Notebook: a 67-residue minibinder against a DUF1795 domain-containing protein

Target, a DUF1795 domain-containing protein from Alphaproteobacteria: MAYRIAEGSLAAPMPWQDQSINVLLPRDAKVMGTSLVIARDRLPMGMTFHDYVIQQRQNFASQLAGFEAIADAPGRIDGHEAHFIELAWKTDGKPIHQVMAMVLHSDNAILNFTGSIPGGLEVETRDALVAAITSFSFAAA
Starting minibinder, 67 residues: MPVWMKIVYVVVNLILYGYKPLSVRPGPDGIIYYLVESPDGKRVEEVLFDKNTDEIKDIRFVREIPN

The predicted pose of the binder on its target:
């Protein structure tokens, strides 16, 4: 069985659970500090995706300094249940703007996308991050 | 704060302070390891973040970047 990354694949000796964290940075330094992070999570036993999303929103509100909820909506990505969140907060008084999607994958696995813009909202950058996130397509099973 | 959110939080702060994240890996001891390029572009460093205490445990030199 093959395990694939962007650069190629290897033969997996056994079934493995992928715990990768992907950090994408612009190659052009002129879009300074923008990032897209892709992280994996799992639904706790007995928790629905809806409850998971509520819990994450509560975590943002309680733990991010200067938190501001800008947009919050359910949706779908590649036919999978998803939730989109746009928010702002501050770290050491410096504004951060973020667009997020939480996407339910098979086996109660969650894929979390976060696009971040230091210095606050830049509309063209925000739109590019949203387009990138919403373009995501799961590999064939 | 869930682990995925802590990772995003640390990455954003590293970038804000001029570091360039090179890789992120979870460790078995509650430490998340962030390999970074220093703001002046001269060093690769490793930031050890304790996800249980939400504190940077150590920042250590890895190698020089040739200029």
């Amino acid at each position: 069985m093959a395990y694939r990354i962007a650069e190629g694949s290897l033969a997996a000796p056994m079934p493995w659970q992928d715990q990768s964290i992907n950090v994408l940075l612009p190659r052009d330094a002129k879009v300074m500090g923008t990032s897209l992070v892709i992280a994996r999570d799992r639904l706790p036993m007995g928790m629905t995706f809806h409850d998971y999303v509520i819990q994450q929103r509560q975590n943002f509100a309680s733990q991010l300094a200067g938190f501001e909820a800008i947009a919050d909506a359910p949706g779908r990505i590649d036919g999978h249940e998803a939730h989109f969140i746009e928010l702002a907060w501050k770290t050491d008084g410096k504004p951060i703007h973020q667009v997020m999607a939480m996407v339910l994958h098979s086996d109660n696995a969650i894929l979390n996308f976060t696009g971040s813009i230091p210095g606050g909202l830049e509309v063209e950058t925000r739109d590019a991050l949203v387009a990138a996130i919403t373009s995501f397509s799961f590999a064939a099973a | 704060m869930p682990v995925w959110m802590k990772i995003v939080y640390v990455v954003v702060n590293l970038i804000l302070y001029g570091y360039k994240p090179l890789s992120v890996r979870p460790g078995p001891d509650g430490i998340i390891y962030y390999l970074v390029e220093s703001p002046d572009g001269k060093r690769v460093e490793e930031v050890l973040f304790d996800k249980n205490t939400d504190e940077i445990k150590d920042i250590r030199f890895v190698r020089e970047i040739p200029n």

The site on the target combines strand residues, many of them nonpolar (Val37, Ile96, Met100, Thr114), with a helix that presents Tyr52, Gln56, Asn59, Phe60 and Gln63. Asp41 and Lys94 add charge, and loop residues such as Ile21, Leu25 and Gly33 complete it. The starting binder covered this surface mainly with its first helix, from Trp4 to Tyr17, helped by its first two residues and by its first strand. Structures and outcomes alike were computed, by predicting each complex and judging its interface; nothing here was measured. Each step altered the running best, which at first was the starting design.

Step 1 was a single swap, arginine in place of Met5. On the binder's first helix, Met5 had lain against the target's Asn59, Phe60 and Leu64. Applied to this binder, the swap was predicted to be detrimental to binding the target, and the running best stood. Arg5 had no reliably placed contacts in the model. The likely reason is that a charged side chain suits the nonpolar Phe60 and Leu64 less well than methionine does.

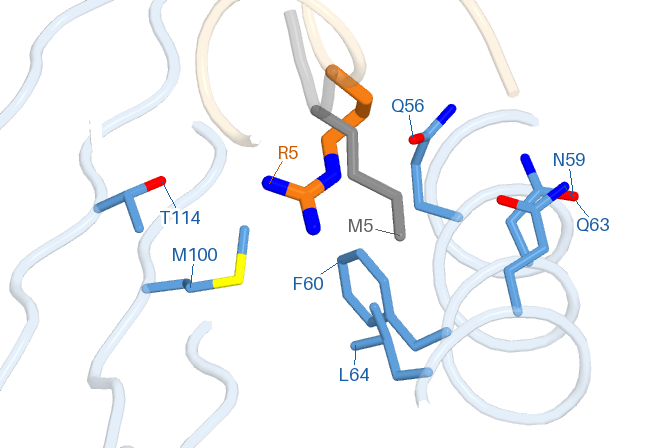
Arginine in place of the binder's Met5, with the target's Asn59, Phe60 and Leu64 among the residues drawn; the old side chain is gray, the new one orange and the target blue. Only one of the repeated predictions is pictured each time, with dashes for its possible hydrogen bonds; a bond that most other predictions lack is treated as absent in the text.

Step 2 put aspartate in place of Tyr17, near the end of the same helix, where the tyrosine had hydrogen-bonded to the target's Asp92. The aspartate variant was no gain and no loss by prediction, so it was not carried forward. Asp17 held no lasting contact with the target. The hydrogen bond to Asp92 probably contributed little to the starting interface.

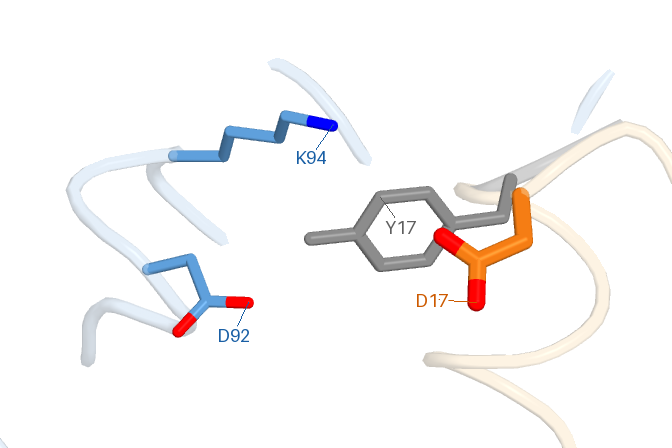
Aspartate in place of the binder's Tyr17, near the target's Asp92 and Lys94.

Step 3 made three swaps together: leucine in place of Met1, alanine in place of Val12 and leucine in place of Pro26. Met1 had packed against the target's Gln63 and hydrogen-bonded to it through its own backbone; Val12, on the helix, had packed on Ile96; Pro26, on the first strand, had only grazed Ile21. All told, the triple variant was predicted to bind the target more weakly, and it was set aside. None of the three new side chains was placed with confidence. Alanine offers less surface to Ile96 than valine, which may have hurt, but the swaps were never separated.

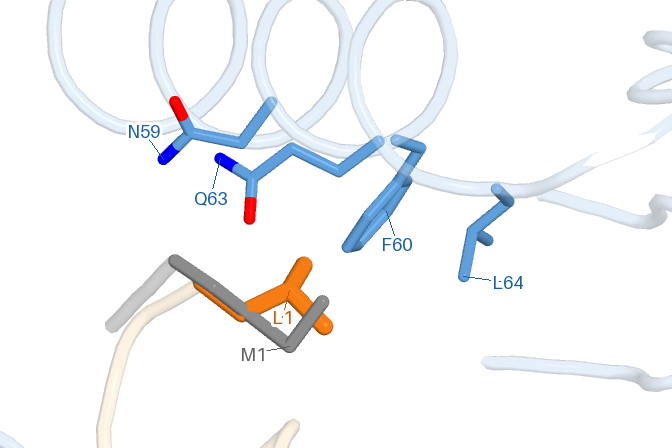
Leucine in place of the binder's Met1, beside the target's Asn59, Phe60, Gln63 and Leu64.

Step 4 put leucine in place of Val8, a helix residue that had packed against the target's Val37 and Thr114. Applied to this binder, the swap was predicted to be detrimental to binding the target, and the running best did not change. The model gave Leu8 no dependable contacts. Leucine is just as nonpolar as valine but larger, so the space beside Val37 and Thr114 may be too tight for it.

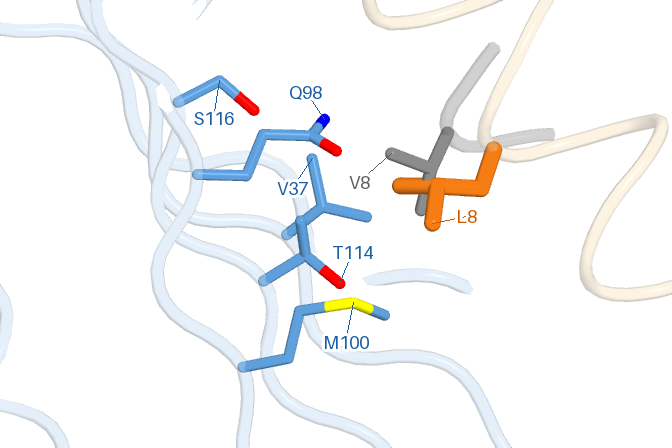
Leucine in place of the binder's Val8, with the target's Val37, Met100 and Thr114 among the residues drawn.

Step 5 joined methionine in place of Pro2 with alanine in place of Val8. Pro2, in the leading loop, had packed on the target's Asn59, and Val8 still sat against Val37 and Thr114. The double variant was one to drop, predicted to bind the target worse. Neither new residue settled into a trustworthy position. Alanine may leave the space at position 8 underfilled, though the change at Pro2 could equally have contributed.

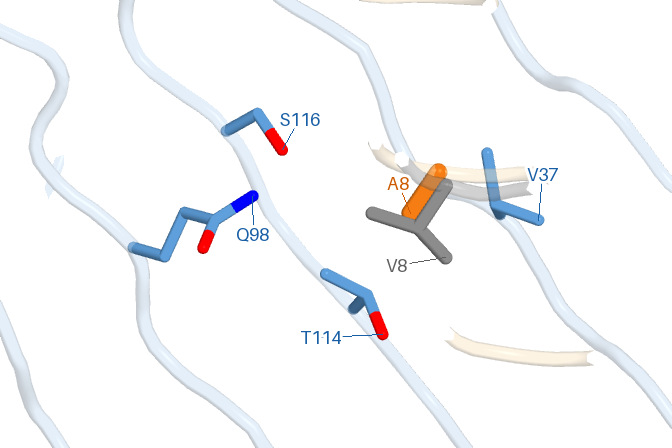
Alanine in place of the binder's Val8, with the target's Val37, Gln98, Thr114 and Ser116.

Step 6 paired serine in place of Pro2 with glutamine in place of Asn13. Pro2 had its packing on the target's Asn59, while Asn13, on the helix, both packed on Thr91 and hydrogen-bonded to it. All told, this double variant was predicted to bind the target more strongly, and it became the running best. Ser2 now hydrogen-bonded to the target's Gln56, and Gln13 kept both contacts with Thr91. A small polar side chain can pair with Gln56 as proline's cannot, which may explain part of the gain, but the two swaps were not told apart.

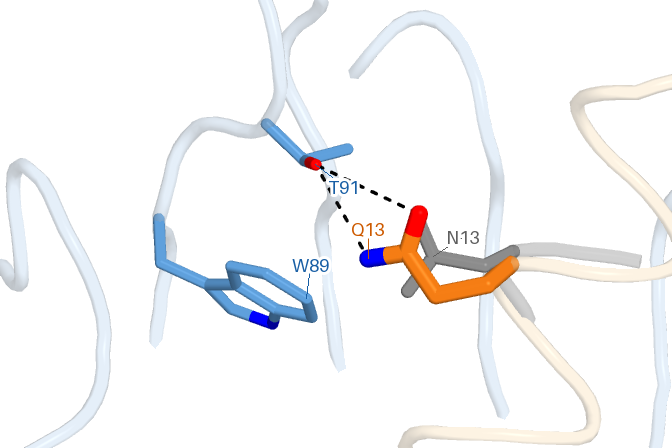
Glutamine in place of the binder's Asn13, near the target's Trp89 and Thr91.

Step 7 placed leucine at Ile15 and tryptophan at Val24. Ile15, on the helix, had packed on the target's Gly33, and Val24, on the first strand, on Ile21. Applied to this binder, the pair was predicted to be detrimental to binding the target, so neither swap was kept. Leu15 reached the target's Leu25 as well as Gly33, but Trp24 made only slight contact with Ile21. Elsewhere, the binder's Trp4 picked up Ala39 and a hydrogen bond to Asp41, while Ser2 and Trp4 both lost their hydrogen bonds to Gln56. Those losses may account for the result; which swap caused them is unclear.

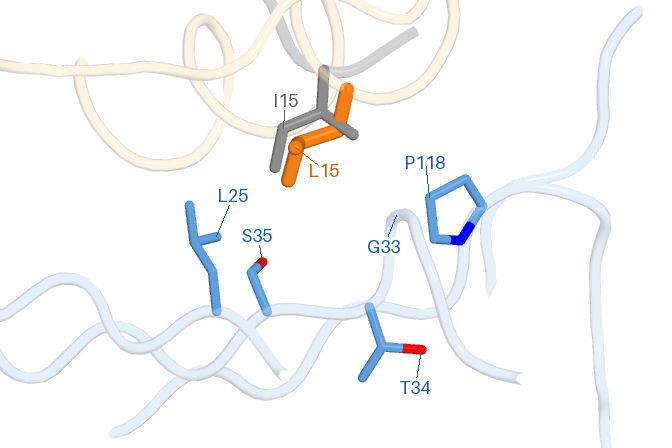
Leucine in place of the binder's Ile15, around the target's Leu25, Gly33 and Pro118.

Step 8 brought three swaps: glutamine in place of Tyr17, arginine in place of Lys20 and phenylalanine in place of Tyr34. Tyr17 had its hydrogen bond to the target's Asp92, Lys20 packed on Leu25 from the first strand, and Tyr34, on the second strand, had no lasting contact. The triple variant was a keeper, predicted to bind the target better, and it became the running best. Arg20 stayed on Leu25 and added a hydrogen bond to the backbone of the target's Pro26, whereas Gln17 and Phe34 held no steady contact. The contacts alone do not show which swap mattered.

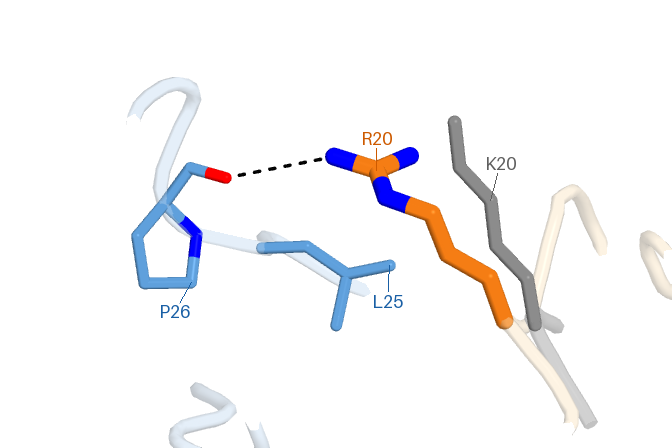
Arginine in place of the binder's Lys20, beside the target's Leu25 and Pro26.

Step 9 reversed one of those swaps, with lysine in place of Arg20, which had packed on the target's Leu25 and hydrogen-bonded to the backbone of Pro26. All told, the lysine variant was predicted to bind the target no differently, and the running best kept its arginine. Lys20 still packed on Leu25 but lost the hydrogen bond. Both side chains are long and positively charged, which may be all this position needs.

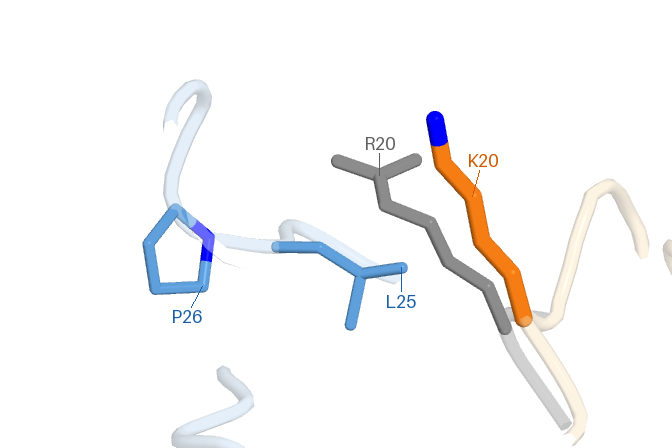
Lysine in place of the binder's Arg20, beside the target's Leu25 and Pro26.

Step 10 combined phenylalanine in place of Val8 with asparagine in place of Gln13. Val8 had packed on the target's Val37 and Thr114, and Gln13 had packed on and hydrogen-bonded to Thr91. Applied to this binder, the pair was predicted to be detrimental to binding the target, and it was dropped. Phe8 touched more of the target (Phe60, Trp89, Gln98, Met100 and Thr114) but no longer Val37, and Asn13 kept its contacts with Thr91. Meanwhile Ser2 lost its hydrogen bond to Gln56, and Trp4 lost its packing on Asp41 and its hydrogen bond to Tyr52. The bulk of phenylalanine may have disturbed these neighbors, though the paired swap leaves some doubt.

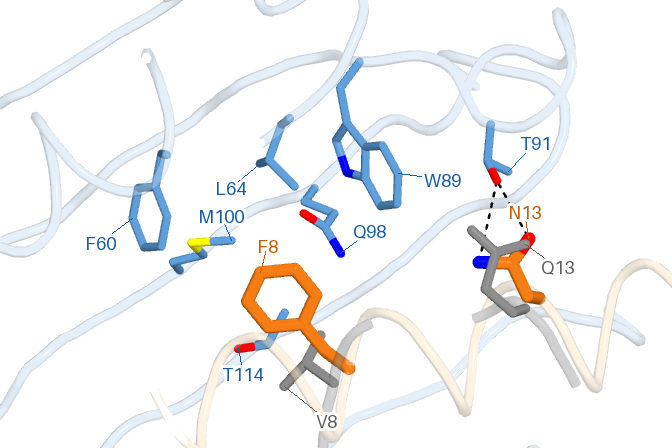
Phenylalanine in place of the binder's Val8 and asparagine in place of Gln13, with the target's Phe60, Trp89, Thr91 and Met100 among the residues drawn.

Step 11 put proline in place of Val11, a mid-helix residue that made only light contact with the target's Ser35 and Val37. The proline variant was a clear drop, predicted to bind the target much worse. Pro11 had no dependable pose. So large a loss from so light a contact probably reflects the helix itself, since proline tends to break helices.

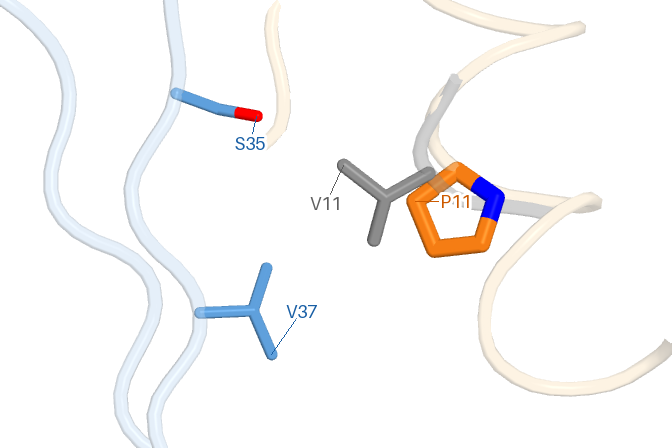
Proline in place of the binder's Val11, laid onto the earlier design's pose, with the target's Ser35 and Val37.

Step 12 put phenylalanine in place of Trp4. At the start of the helix, Trp4 had packed on the target's Asp41, Gln56, Phe60, Met102 and Asn112 and hydrogen-bonded to Tyr52 and Gln56. All told, the phenylalanine variant was predicted to bind the target far more weakly, and tryptophan stayed. Phe4 kept only Asn112, and the binder's Gln13 and Leu16 lost packing on Thr91 and Ile96. Phenylalanine is aromatic too, but it is smaller and its side chain cannot make tryptophan's hydrogen bonds.

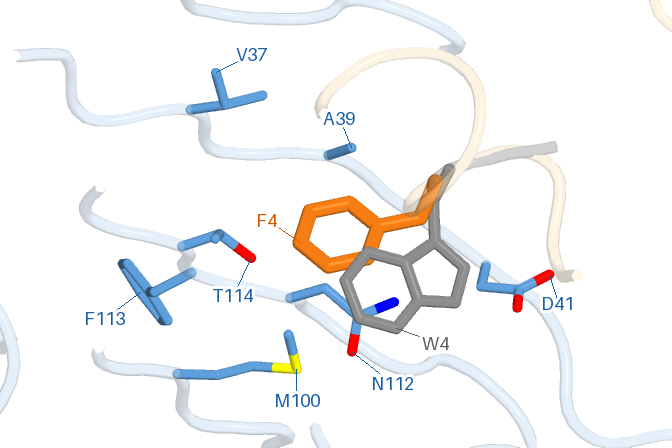
Phenylalanine in place of the binder's Trp4, with the target's Asp41, Met100 and Asn112 among the residues drawn.

Step 13 put alanine in place of Ile15, which had packed on the target's Gly33. Applied to this binder, the swap was predicted to be detrimental to binding the target, and isoleucine remained. Ala15 still touched Gly33, so the contact list does not explain the loss; the smaller side chain probably covers less nonpolar surface.

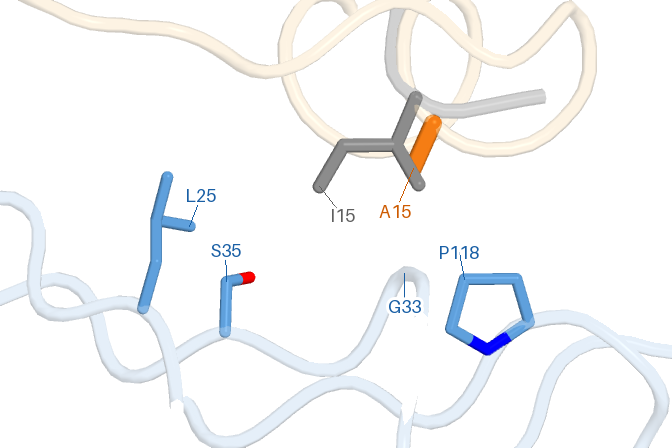
Alanine in place of the binder's Ile15, near the target's Leu25, Gly33, Ser35 and Pro118.

Step 14 returned to Trp4, this time with aspartate in its place, against the same broad set of target contacts as in step 12. The aspartate variant was another clear drop, predicted to bind the target far worse. Asp4 had no confident placement. It is small and negatively charged, so it can replace neither the packing of tryptophan nor, probably, sit easily near the target's Asp41.

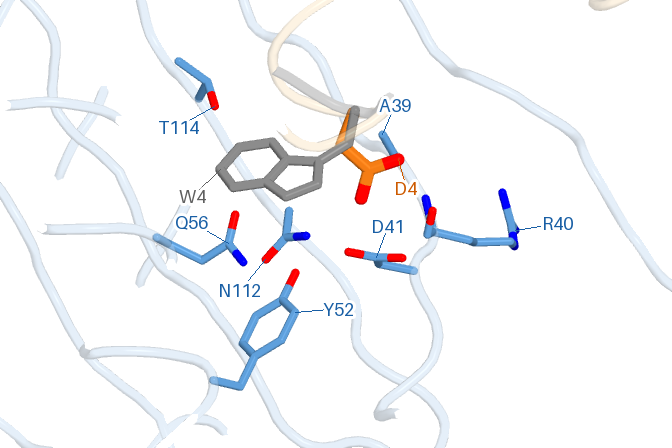
Aspartate in place of the binder's Trp4, laid onto the earlier design's pose, with the target's Asp41, Tyr52, Gln56 and Asn112 among the residues drawn.

Step 15 put isoleucine in place of Tyr9, a helix residue packed on the target's Leu64 and Trp89. All told, the isoleucine variant was predicted to bind the target more strongly, and it became the running best. Ile9 kept both contacts, and the binder's Met1 now packed on Phe60 and Leu64. A compact, wholly nonpolar side chain probably suits this patch better than tyrosine with its hydroxyl.

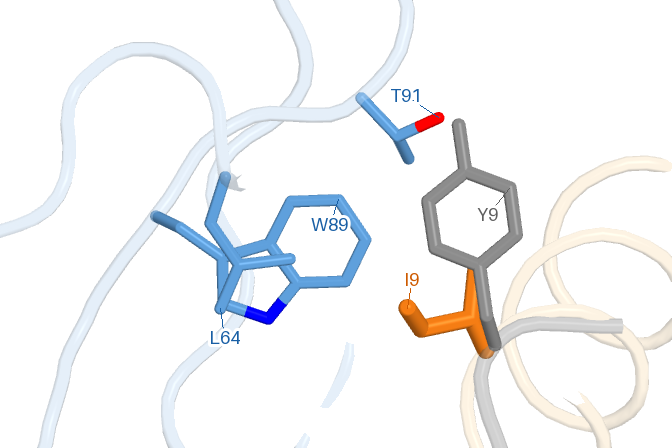
Isoleucine in place of the binder's Tyr9, with the target's Leu64, Trp89 and Thr91.

Step 16 put lysine in place of Pro26, which had brushed the target's Gln19 and Ile21 from the first strand. Applied to this binder, the swap was predicted to be beneficial for binding the target, and it was carried forward. Lys26 packed more firmly on Ile21, and Trp4 gained Met100. The long carbon chain of lysine can lie along a nonpolar neighbor, which may be what helped.

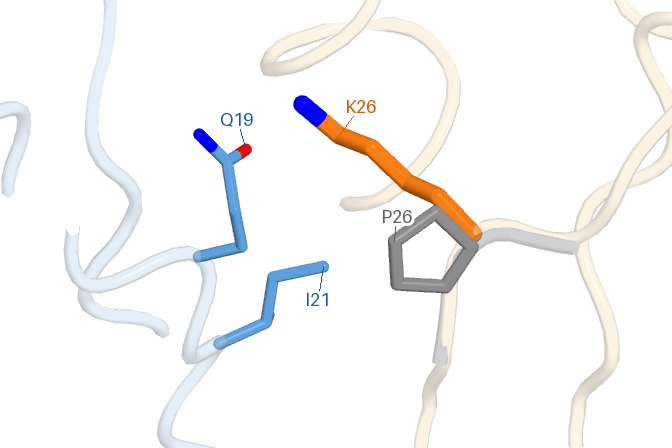
Lysine in place of the binder's Pro26, beside the target's Gln19 and Ile21.

The last running best was also the overall best: MSVWMKIVIVVVQLILQGYRPLSVRKGPDGIIYFLVESPDGKRVEEVLFDKNTDEIKDIRFVREIPN

It carried seven changes from the start (Ser2, Ile9, Gln13, Gln17, Arg20, Lys26 and Phe34) and was predicted to bind far better than the starting design, through a confidently modelled interface.

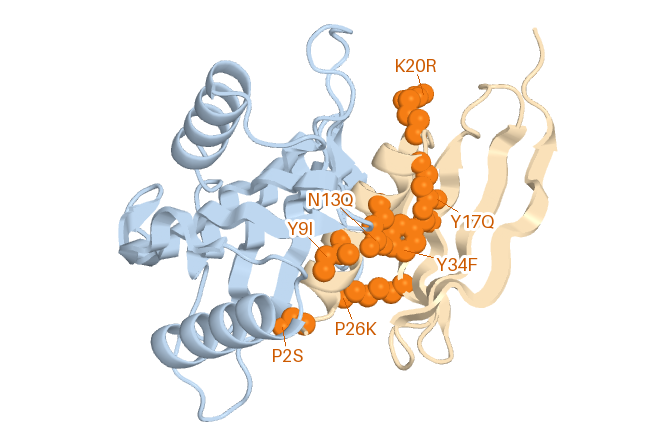
The whole final complex, target pale blue and binder pale orange, with the side chains that differ from the start as orange spheres.

Taken together, the predictions favor a binder helix with tryptophan at position 4, where both packing and hydrogen bonds reach the target's Asp41, Tyr52, Gln56, Phe60 and Asn112; neither phenylalanine nor aspartate could stand in. Position 5 favors nonpolar methionine over charged arginine. Position 8 favors valine: leucine alone was predicted to be worse, and alanine and phenylalanine also fell short, though each came with another swap. Isoleucine is favored at 9, against Leu64 and Trp89, and at 15, against Gly33, where alanine fell short. At the edges, polar or long side chains did well: serine at 2 near Gln56 and glutamine at 13 on Thr91, credited only as a pair, and lysine at 26 along Ile21. Position 20 accepted lysine or arginine equally, and position 17 seemed tolerant. What the predictions advise against is proline within the helix, charge in the nonpolar patches, and any trade of Trp4 for something smaller.